Editing a nanobody against a DUF5615 family PIN-like protein

A tyrosine stands out on a helix of our target, a DUF5615 family PIN-like protein from Herpetosiphon, with a cysteine beside it and acidic residues nearby. The structures and binding effects we will discuss are a prediction model's presumably reasonable guesses, and none has been measured.

Here is the target: MKVRYLFDEHVSLRLKEALLRHNRSIEILGVGDHHELVFGSSDREILTFSEQQQYIFVTQDYNTMFTHITEHIAAGFQHCGGLVIRPLTPIGILAAALYEIWYCTDLEDWNSVIEWIPL

And here is the starting nanobody: EVQLVESGGGLVQAGDSLRLSCTASGRSIHTLVMAWFRQAPGKEREFVSVIIPKKGDTDYADSVRGRFSISADSAKNTVYLQMNSLKPEDTAVYYCAVGRLTGPDIRPSESDVRHWGQGTQVTVSS

Computed backbone of the complex, before any changes:
């Protein structure tokens, strides 16, 4: 299955635009773009949605998300992968990293994996 | 951290074949952009070949196309470069590399390389 991205509300719209310039077929969903993930959704809601709908979540806030990931797994659930943005990374570098992941890998490669980007 | 160890270099005659190996540790090569570069004496390091093991995508420099073949064995975490019909012009230190994909061309530039191996010498005598 191709990689699909869920951007949390803090991830820049410019990053979504830059990633689509690499390939317009890349599925990218932002918080607020779906009726079950409205603006202001919690990290736990994002994690639950990403598992159910098979998205890799992309976030800038590892510490908070890590706590919720740990609770999610302890409750017997899984996740389809998470990517944490390294601070002070230019948008072009981030877009290239996400494009590389989309091109080189499948969604199944990221099952329950958390990584920082760029890799 | 990814570490790369090349082997299989040596001294051969023009027309001979040689197989290089690059064994990675720290991460699976299956989802990486794996490449070979080479540097001849007095020249800049140049692209030789690339593979994305999961995708099966490959590319070659024009100077080696049809003579060299890149392959991967993800179970052994190893990339191979089969070099056939070797020429004196192929004399170089050959480097294994982990690249980045920054555009539609899978061929990484030298500046796109994240990790380099130590290199292995290939010498082709006439």
């Amino acid at each position: 299955m191709k990689v699909r991205y869920l951007f949390d509300e803090h991830v820049s719209l410019r990053l979504k635009e830059a990633l689509l310039r690499h390939n317009r077929s890349i599925e990218i969903l932002g918080v607020g773009d779906h009726h079950e993930l409205v603006f202001g959704s919690s990290d736990r809601e994002i994690l639950t949605f990403s598992e159910q709908q098979q998205y890799i979540f992309v976030t800038q806030d590892y510490n908070t998300m890590f706590t919720h990931i740990t609770e999610h797994i302890a409750a017997g659930f899984q996740h389809c992968g998470g990517l944490v943005i390294r601070p002070l990374t230019p948008i072009g570098i981030l877009a290239a990293a996400l494009y590389e992941i989309w091109y080189c890998t499948d969604l199944e490669d990221w099952n329950s994996v958390i990584e920082w980007i760029p890799l | 951290e990814v570490q790369l160890v090349e082997s299989g270099g040596g001294l051969v005659q023009a027309g001979d074949s040689l197989r290089l190996s690059c064994t990675a540790s720290g991460r699976s090569i299956h989802t990486l952009v794996m490449a070979w570069f080479r540097q001849a004496p007095g020249k800049e390091r140049e692209f030789v070949s690339v593979i994305i093991p999961k995708k099966g995508d490959t590319d070659y420099a024009d100077s080696v196309r049809g003579r060299f073949s890149i392959s991967a064995d993800s179970a052994k975490n190893t990339v191979y470069l089969q070099m056939n019909s070797l020429k004196p012009e192929d004399t170089a230190v050959y480097y294994c590399a982990v690249g980045r994909l920054t555009g539609p061309d899978i061929r990484p530039s030298e500046s796109d390389v994240r990790h380099w191996g130590q290199g292995t010498q290939v010498t082709v005598s006439s």

Numbering is sequential along each chain, with no antibody scheme. That target tyrosine, Tyr103, meets the binder's second and third recognition loops, CDR2 and CDR3, while CDR1 rests on target Thr105. Each design is made from, and compared with, the best so far, which we call the baseline.

We begin with p.Ile52Val in CDR2, and predicted affinity falls. The isoleucine lies against target Tyr103 and Cys104; with valine, the binder cannot be placed reliably. Losing a methyl group may loosen that packing.

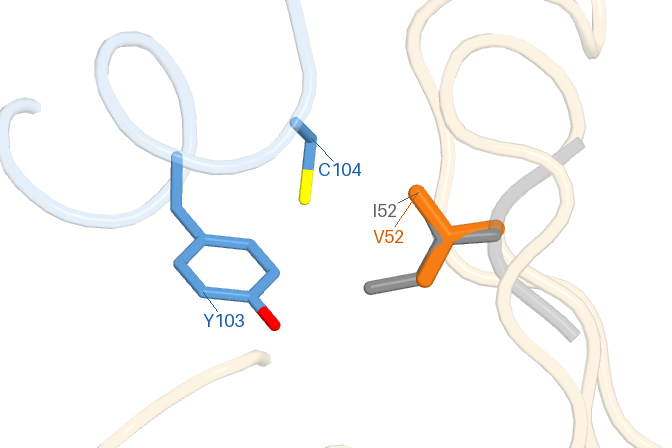
The p.Ile52Val edit beside target Tyr103 and Cys104, with the old side chain gray, the new one orange and target residues blue. Only one of the repeated predictions is pictured each time, with dashes for its possible hydrogen bonds; the text goes by what most predictions agree on, which may be fewer bonds.

With p.Arg100Gly in CDR3, predicted affinity rises, and this becomes the baseline. Both residues only graze target Glu100, so the effect looks indirect. Binder Arg27 gains a salt bridge to target Glu115 and packs against it and Leu119, while binder Asp57 loses its hydrogen bond to target Tyr103.

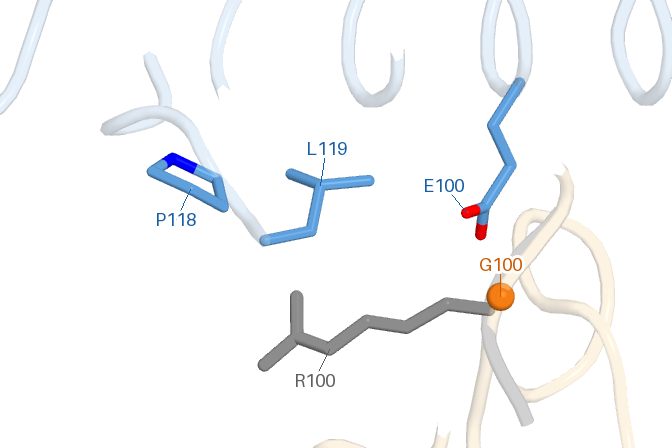
The p.Arg100Gly edit near target Glu100, Pro118 and Leu119.

Next, p.Asp57Glu + p.Gly100Val is predicted to weaken binding greatly. The old residues, in CDR2 and CDR3, merely brush target Tyr103 and Glu100 respectively, yet enlarging both leaves no trustworthy complex. We cannot say which edit is responsible.

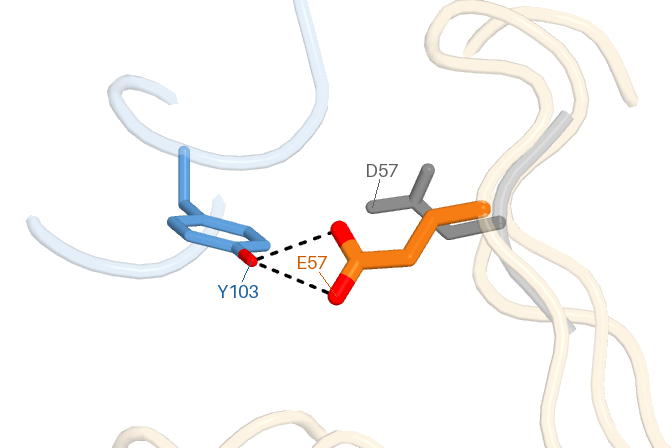
The p.Asp57Glu edit beside target Tyr103.

With p.Lys55Arg in CDR2, the modelled interaction gets weaker. Arginine keeps the lysine's packing and hydrogen bond at target Tyr103, and stays near the like charge of target Lys2. It loses contact with target Cys104, which in this setting may outweigh binder Asp57 regaining its hydrogen bond.

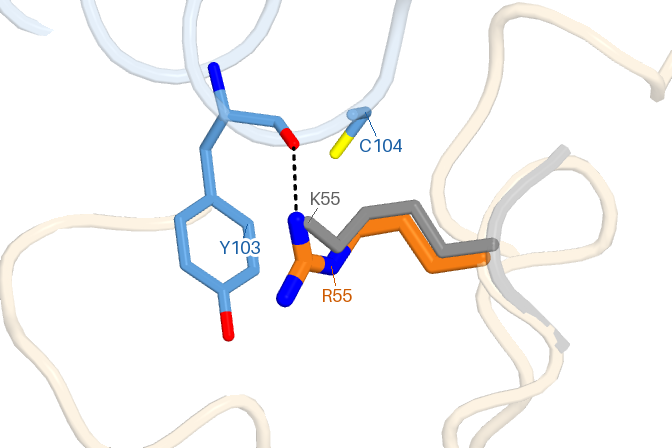
The p.Lys55Arg edit beside target Tyr103 and Cys104.

We return to p.Ile52Val, now with binder Gly100 present, and the design is predicted to bind worse. Valine still reaches target Cys104 but no longer Tyr103, and binder Arg27 stops packing against target Glu115. Nothing appears to compensate.

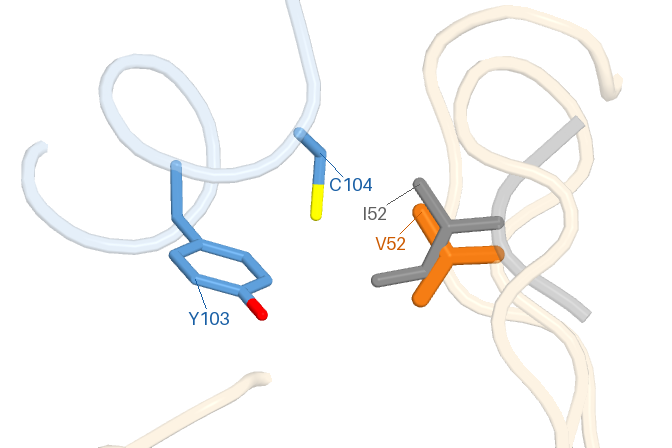
The p.Ile52Val edit with target Tyr103 and Cys104.

Now take p.Thr31Leu + p.Ile52Val: predicted affinity increases, and both edits join the baseline. In CDR1, threonine touches target Thr105 and Trp110, whereas leucine keeps just Trp110. Valine again gives up target Tyr103, and binder Arg27 comes near the like charge of target Arg86. Since valine alone does worse, the leucine makes the difference, perhaps because a larger hydrophobic group suits the tryptophan ring.

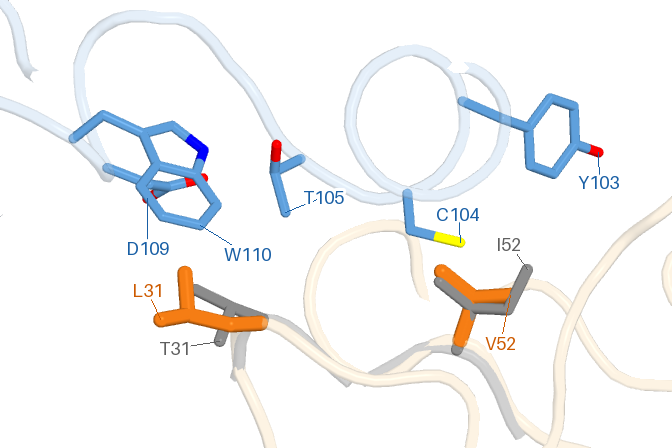
The p.Thr31Leu + p.Ile52Val edits among target Tyr103, Cys104, Thr105, Asp109 and Trp110.

In CDR3, p.Leu101Lys + p.Arg114Lys makes predicted affinity fall steeply. Binder Leu101 nestles among target Tyr99, Glu100, Tyr103 and Cys104, while binder Arg114 forms a salt bridge with target Glu100 and hydrogen-bonds to the Leu119 backbone. The double lysine has no dependable placement. Charge at a packed hydrophobic position could be costly, but the edits are not separated.

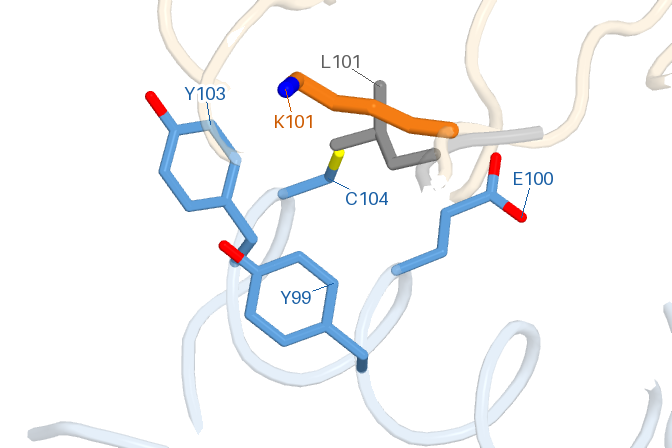
The p.Leu101Lys edit among target Tyr99, Glu100, Tyr103 and Cys104.

The design with p.Lys54Tyr in CDR2 is predicted to bind far worse. Lysine packs against target Cys104 and forms salt bridges with Asp106 and Asp109. With tyrosine the binding geometry is uncertain, plausibly because a neutral ring cannot replace a positive charge between acids.

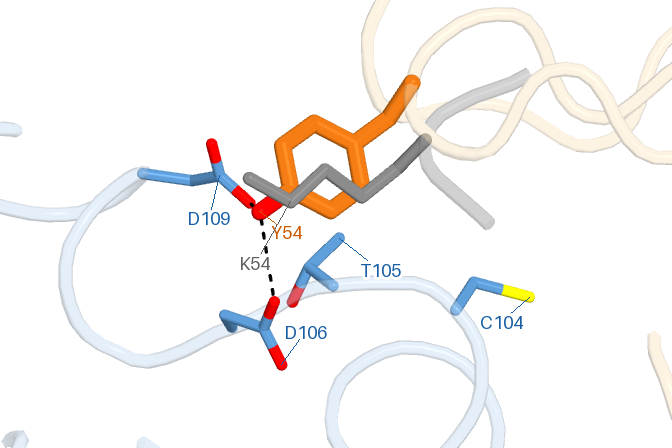
The p.Lys54Tyr edit near target Cys104, Thr105, Asp106 and Asp109.

With p.Gly103Ala + p.Arg114Gly in CDR3, the modelled interaction gets much weaker. Alanine skims target Tyr99 just as glycine does, but removing the arginine erases its links to target Glu100 and Leu119. Binder Lys54 also slips off target Cys104. The missing arginine is the likelier cause, though alanine might restrict the loop too.

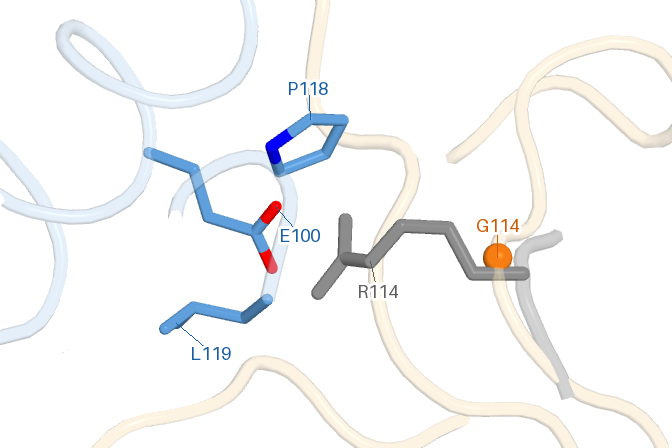
The p.Arg114Gly edit near target Glu100, Pro118 and Leu119.

On this baseline, p.Lys55Arg leaves predicted affinity about unchanged, so lysine stays. Arginine trades packing against target Cys104 for a salt bridge with Asp106 and hydrogen bonds to the target backbone at Tyr103 and Thr105. Target Lys2 remains close, and the gains and loss seem to cancel.

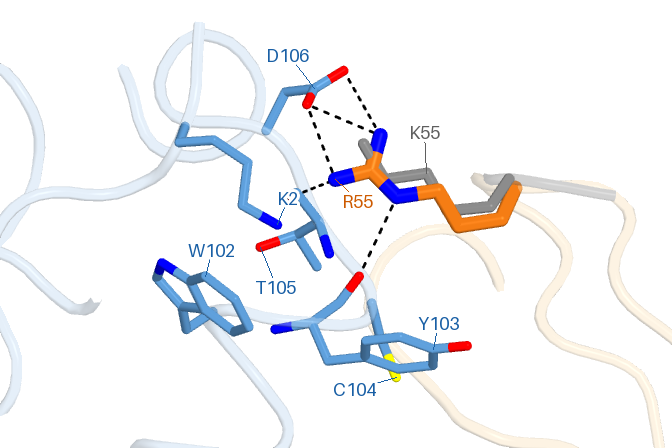
The p.Lys55Arg edit near target Lys2, Tyr103, Cys104, Thr105 and Asp106.

Across all three loops, p.Leu32Asp + p.Val52Ile + p.Leu101Met sharply decreases predicted affinity. Binder position 32 exchanges packing against target Leu119 for a negative charge near target Glu100, a likely repulsion. Isoleucine recovers target Tyr103, but methionine loses target Cys104 and the leucine's backbone hydrogen bond to Glu100. Binder Lys54 loses that cysteine too, so several costs may add up.

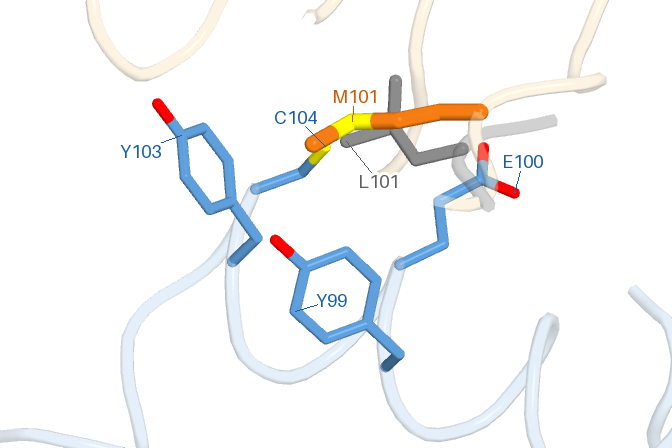
The p.Leu101Met edit among target Tyr99, Glu100, Tyr103 and Cys104.

The pair p.Val33Lys + p.Val52Met is predicted to weaken binding severely. These valines, in CDR1 and CDR2, rest on target Glu100 and Cys104 respectively, and their replacements yield no convincing arrangement. Longer side chains may not fit, even where a lysine could meet an acid.

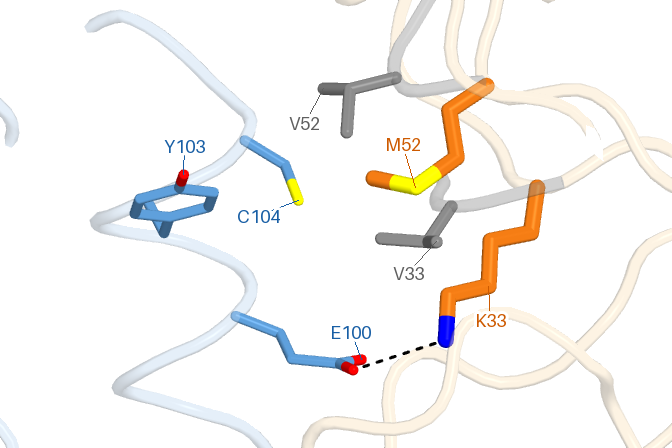
The p.Val33Lys + p.Val52Met edits near target Glu100, Tyr103 and Cys104.

With p.Leu31Tyr in CDR1, predicted affinity falls. Tyrosine lies against target Thr105 and Asp109 instead of Trp110. Binder Leu32 also loses its packing against target Leu119, as does binder Lys54 against target Cys104 and Asp106, suggesting that the ring unsettles its neighbours.

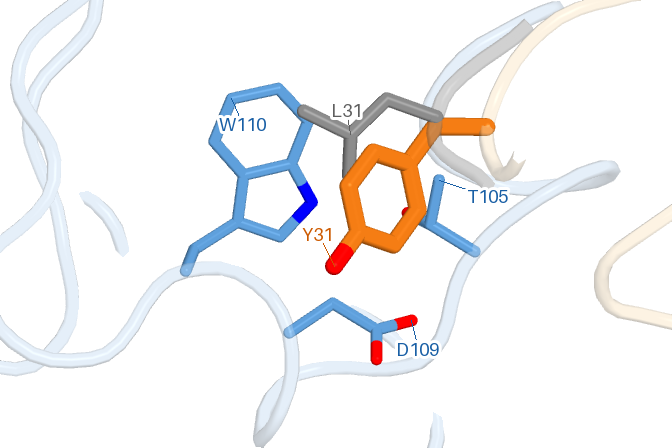
The p.Leu31Tyr edit beside target Thr105, Asp109 and Trp110.

For p.Leu32Ile + p.Gly103Ile, the modelled interaction gets weaker. The CDR1 isoleucine hardly reaches target Leu119, where leucine packs, while the CDR3 isoleucine finds target His22. At target Glu100, a hydrogen bond from the binder's Gly100 backbone appears and packing by binder Val33 disappears. The additions may not repay the looser CDR1.

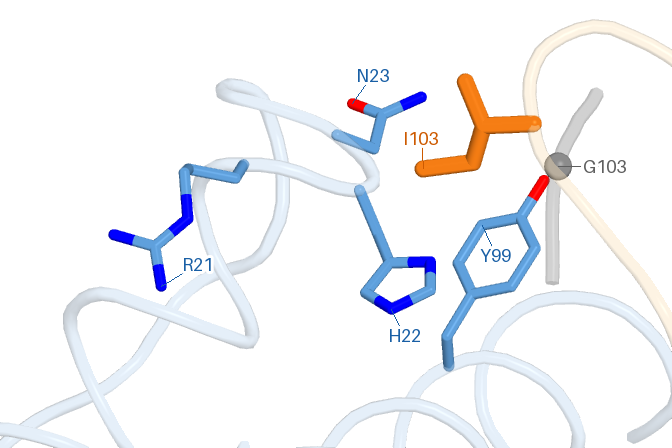
The p.Gly103Ile edit near target Arg21, His22, Asn23 and Tyr99.

Consider p.Arg27Lys + p.Leu32Asn + p.Thr102Gly, which is predicted to bind much worse. In CDR1, lysine loses the arginine's salt bridge to target Glu115, and both new residues retain only a glancing touch on target Leu119. In CDR3, position 102 loses its backbone hydrogen bond to target His22, as does Leu101 to target Glu100. Binder Leu31 picks up target Asp109, apparently too little to offset such widespread losses.

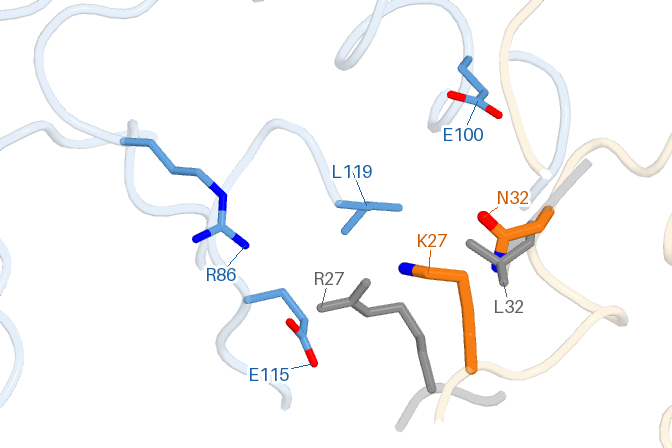
The p.Arg27Lys + p.Leu32Asn edits near target Arg86, Glu100, Glu115 and Leu119.

With p.Ser28Thr + p.Lys55Arg + p.Gly100Arg, the modelled interaction gets stronger, and all three edits enter the baseline. Position 28 in CDR1 has no lasting contact before or after. Binder Arg55 leaves target Cys104 to pack against Tyr103, hydrogen-bond to the Tyr103 and Thr105 backbone, and pair with Asp106. The restored binder Arg100 hydrogen-bonds to the backbone of target Leu119.

The whole binder also shifts. Its Ile29 settles against target Asp109, Trp110 and Glu115, its Leu31 leaves that tryptophan, and its Arg27 moves away from target Leu119 and the like charge of Arg86. The gain may come from this rearrangement, and no single edit can claim it.

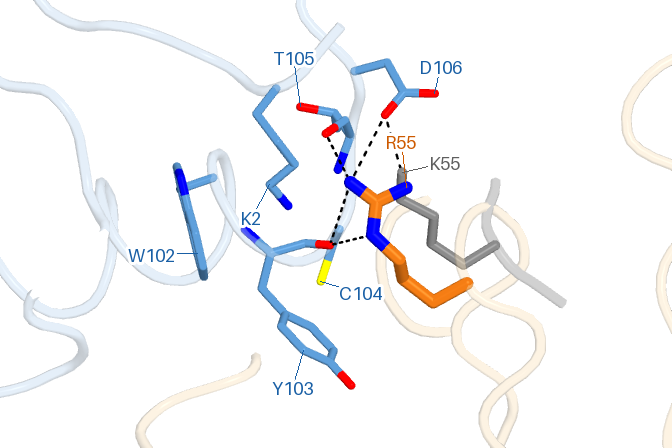
The p.Lys55Arg edit among target Lys2, Tyr103, Cys104, Thr105 and Asp106.

From here, p.Lys54Arg in CDR2 decreases predicted affinity. Arginine keeps the salt bridge to target Asp109 and the contact with Thr105, but packs against Asp109 in place of Cys104 and Asp106. Since the charge is unchanged, shape probably matters too.

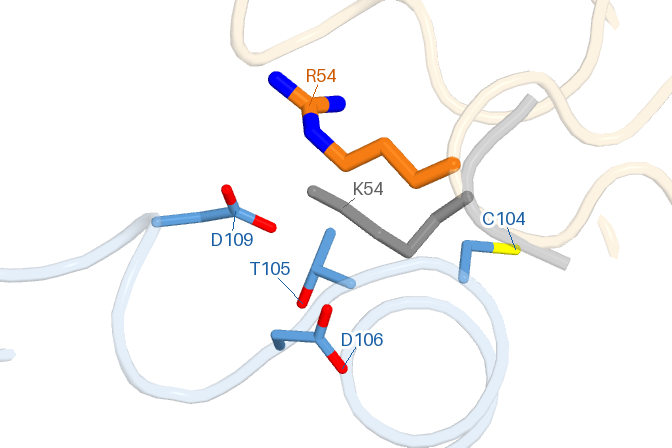
The p.Lys54Arg edit beside target Cys104, Thr105, Asp106 and Asp109.

At the same position, p.Lys54Tyr is predicted to weaken binding greatly. The lysine packs along target Cys104 to Asp106 and pairs with Asp109, while the tyrosine design cannot be positioned with any certainty. This again suggests a need for a slender, positive side chain.

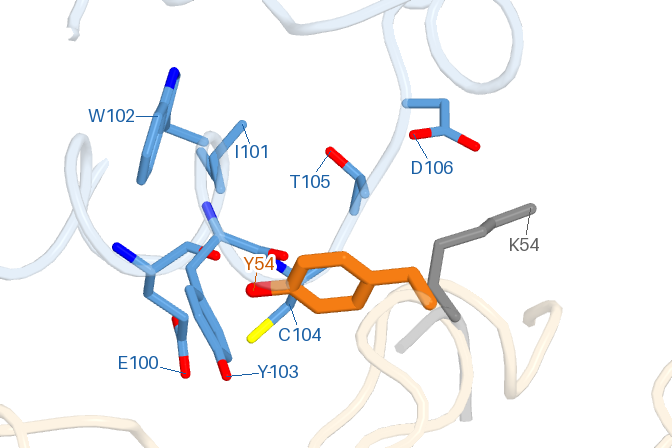
The p.Lys54Tyr variant laid onto the baseline's pose, with target residues Glu100 through Asp106.

The best design overall is therefore the one made by p.Ser28Thr + p.Lys55Arg + p.Gly100Arg. With position 100 back to arginine, it differs from the start by p.Ser28Thr + p.Thr31Leu + p.Ile52Val + p.Lys55Arg. It is predicted to bind far better than the start, and its interface is modelled with confidence.

Its sequence is: EVQLVESGGGLVQAGDSLRLSCTASGRTIHLLVMAWFRQAPGKEREFVSVIVPKRGDTDYADSVRGRFSISADSAKNTVYLQMNSLKPEDTAVYYCAVGRLTGPDIRPSESDVRHWGQGTQVTVSS

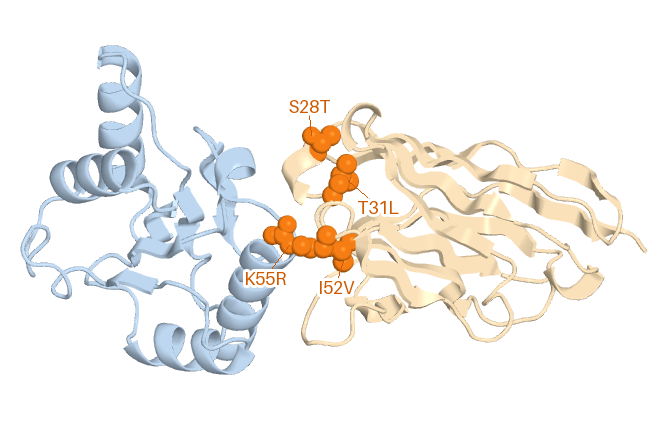
The final complex, with the target pale blue, the binder pale orange and side chains that differ from the start as orange spheres.

So what does this target want? The predictions favor aliphatic side chains against its helix from Tyr99 to Cys104, supplied by binder Leu32, Val52 and Leu101, with binder Ile29 covering target Trp110. Around these they favor positive partners for the acids: binder Lys54 for target Asp109, binder Arg55 for target Asp106, and binder Arg27 for target Glu115. Hydrogen bonds complete the interface, from binder His30 and Asp57 to target Glu115 and Tyr103 respectively, and from binder Arg100 and Arg114 to the backbone of the target's terminal Leu119.

On the binder, the predictions argue against tyrosine at 31 and against tyrosine or arginine at 54. Less certainly, because those edits come in groups, they discourage polar or charged residues at 32 and 101, long side chains at 33 and 52, and the loss of Arg27 or Arg114. Their preferences at 52, 55 and 100 depend on the accompanying edits, so those positions are best judged in combination.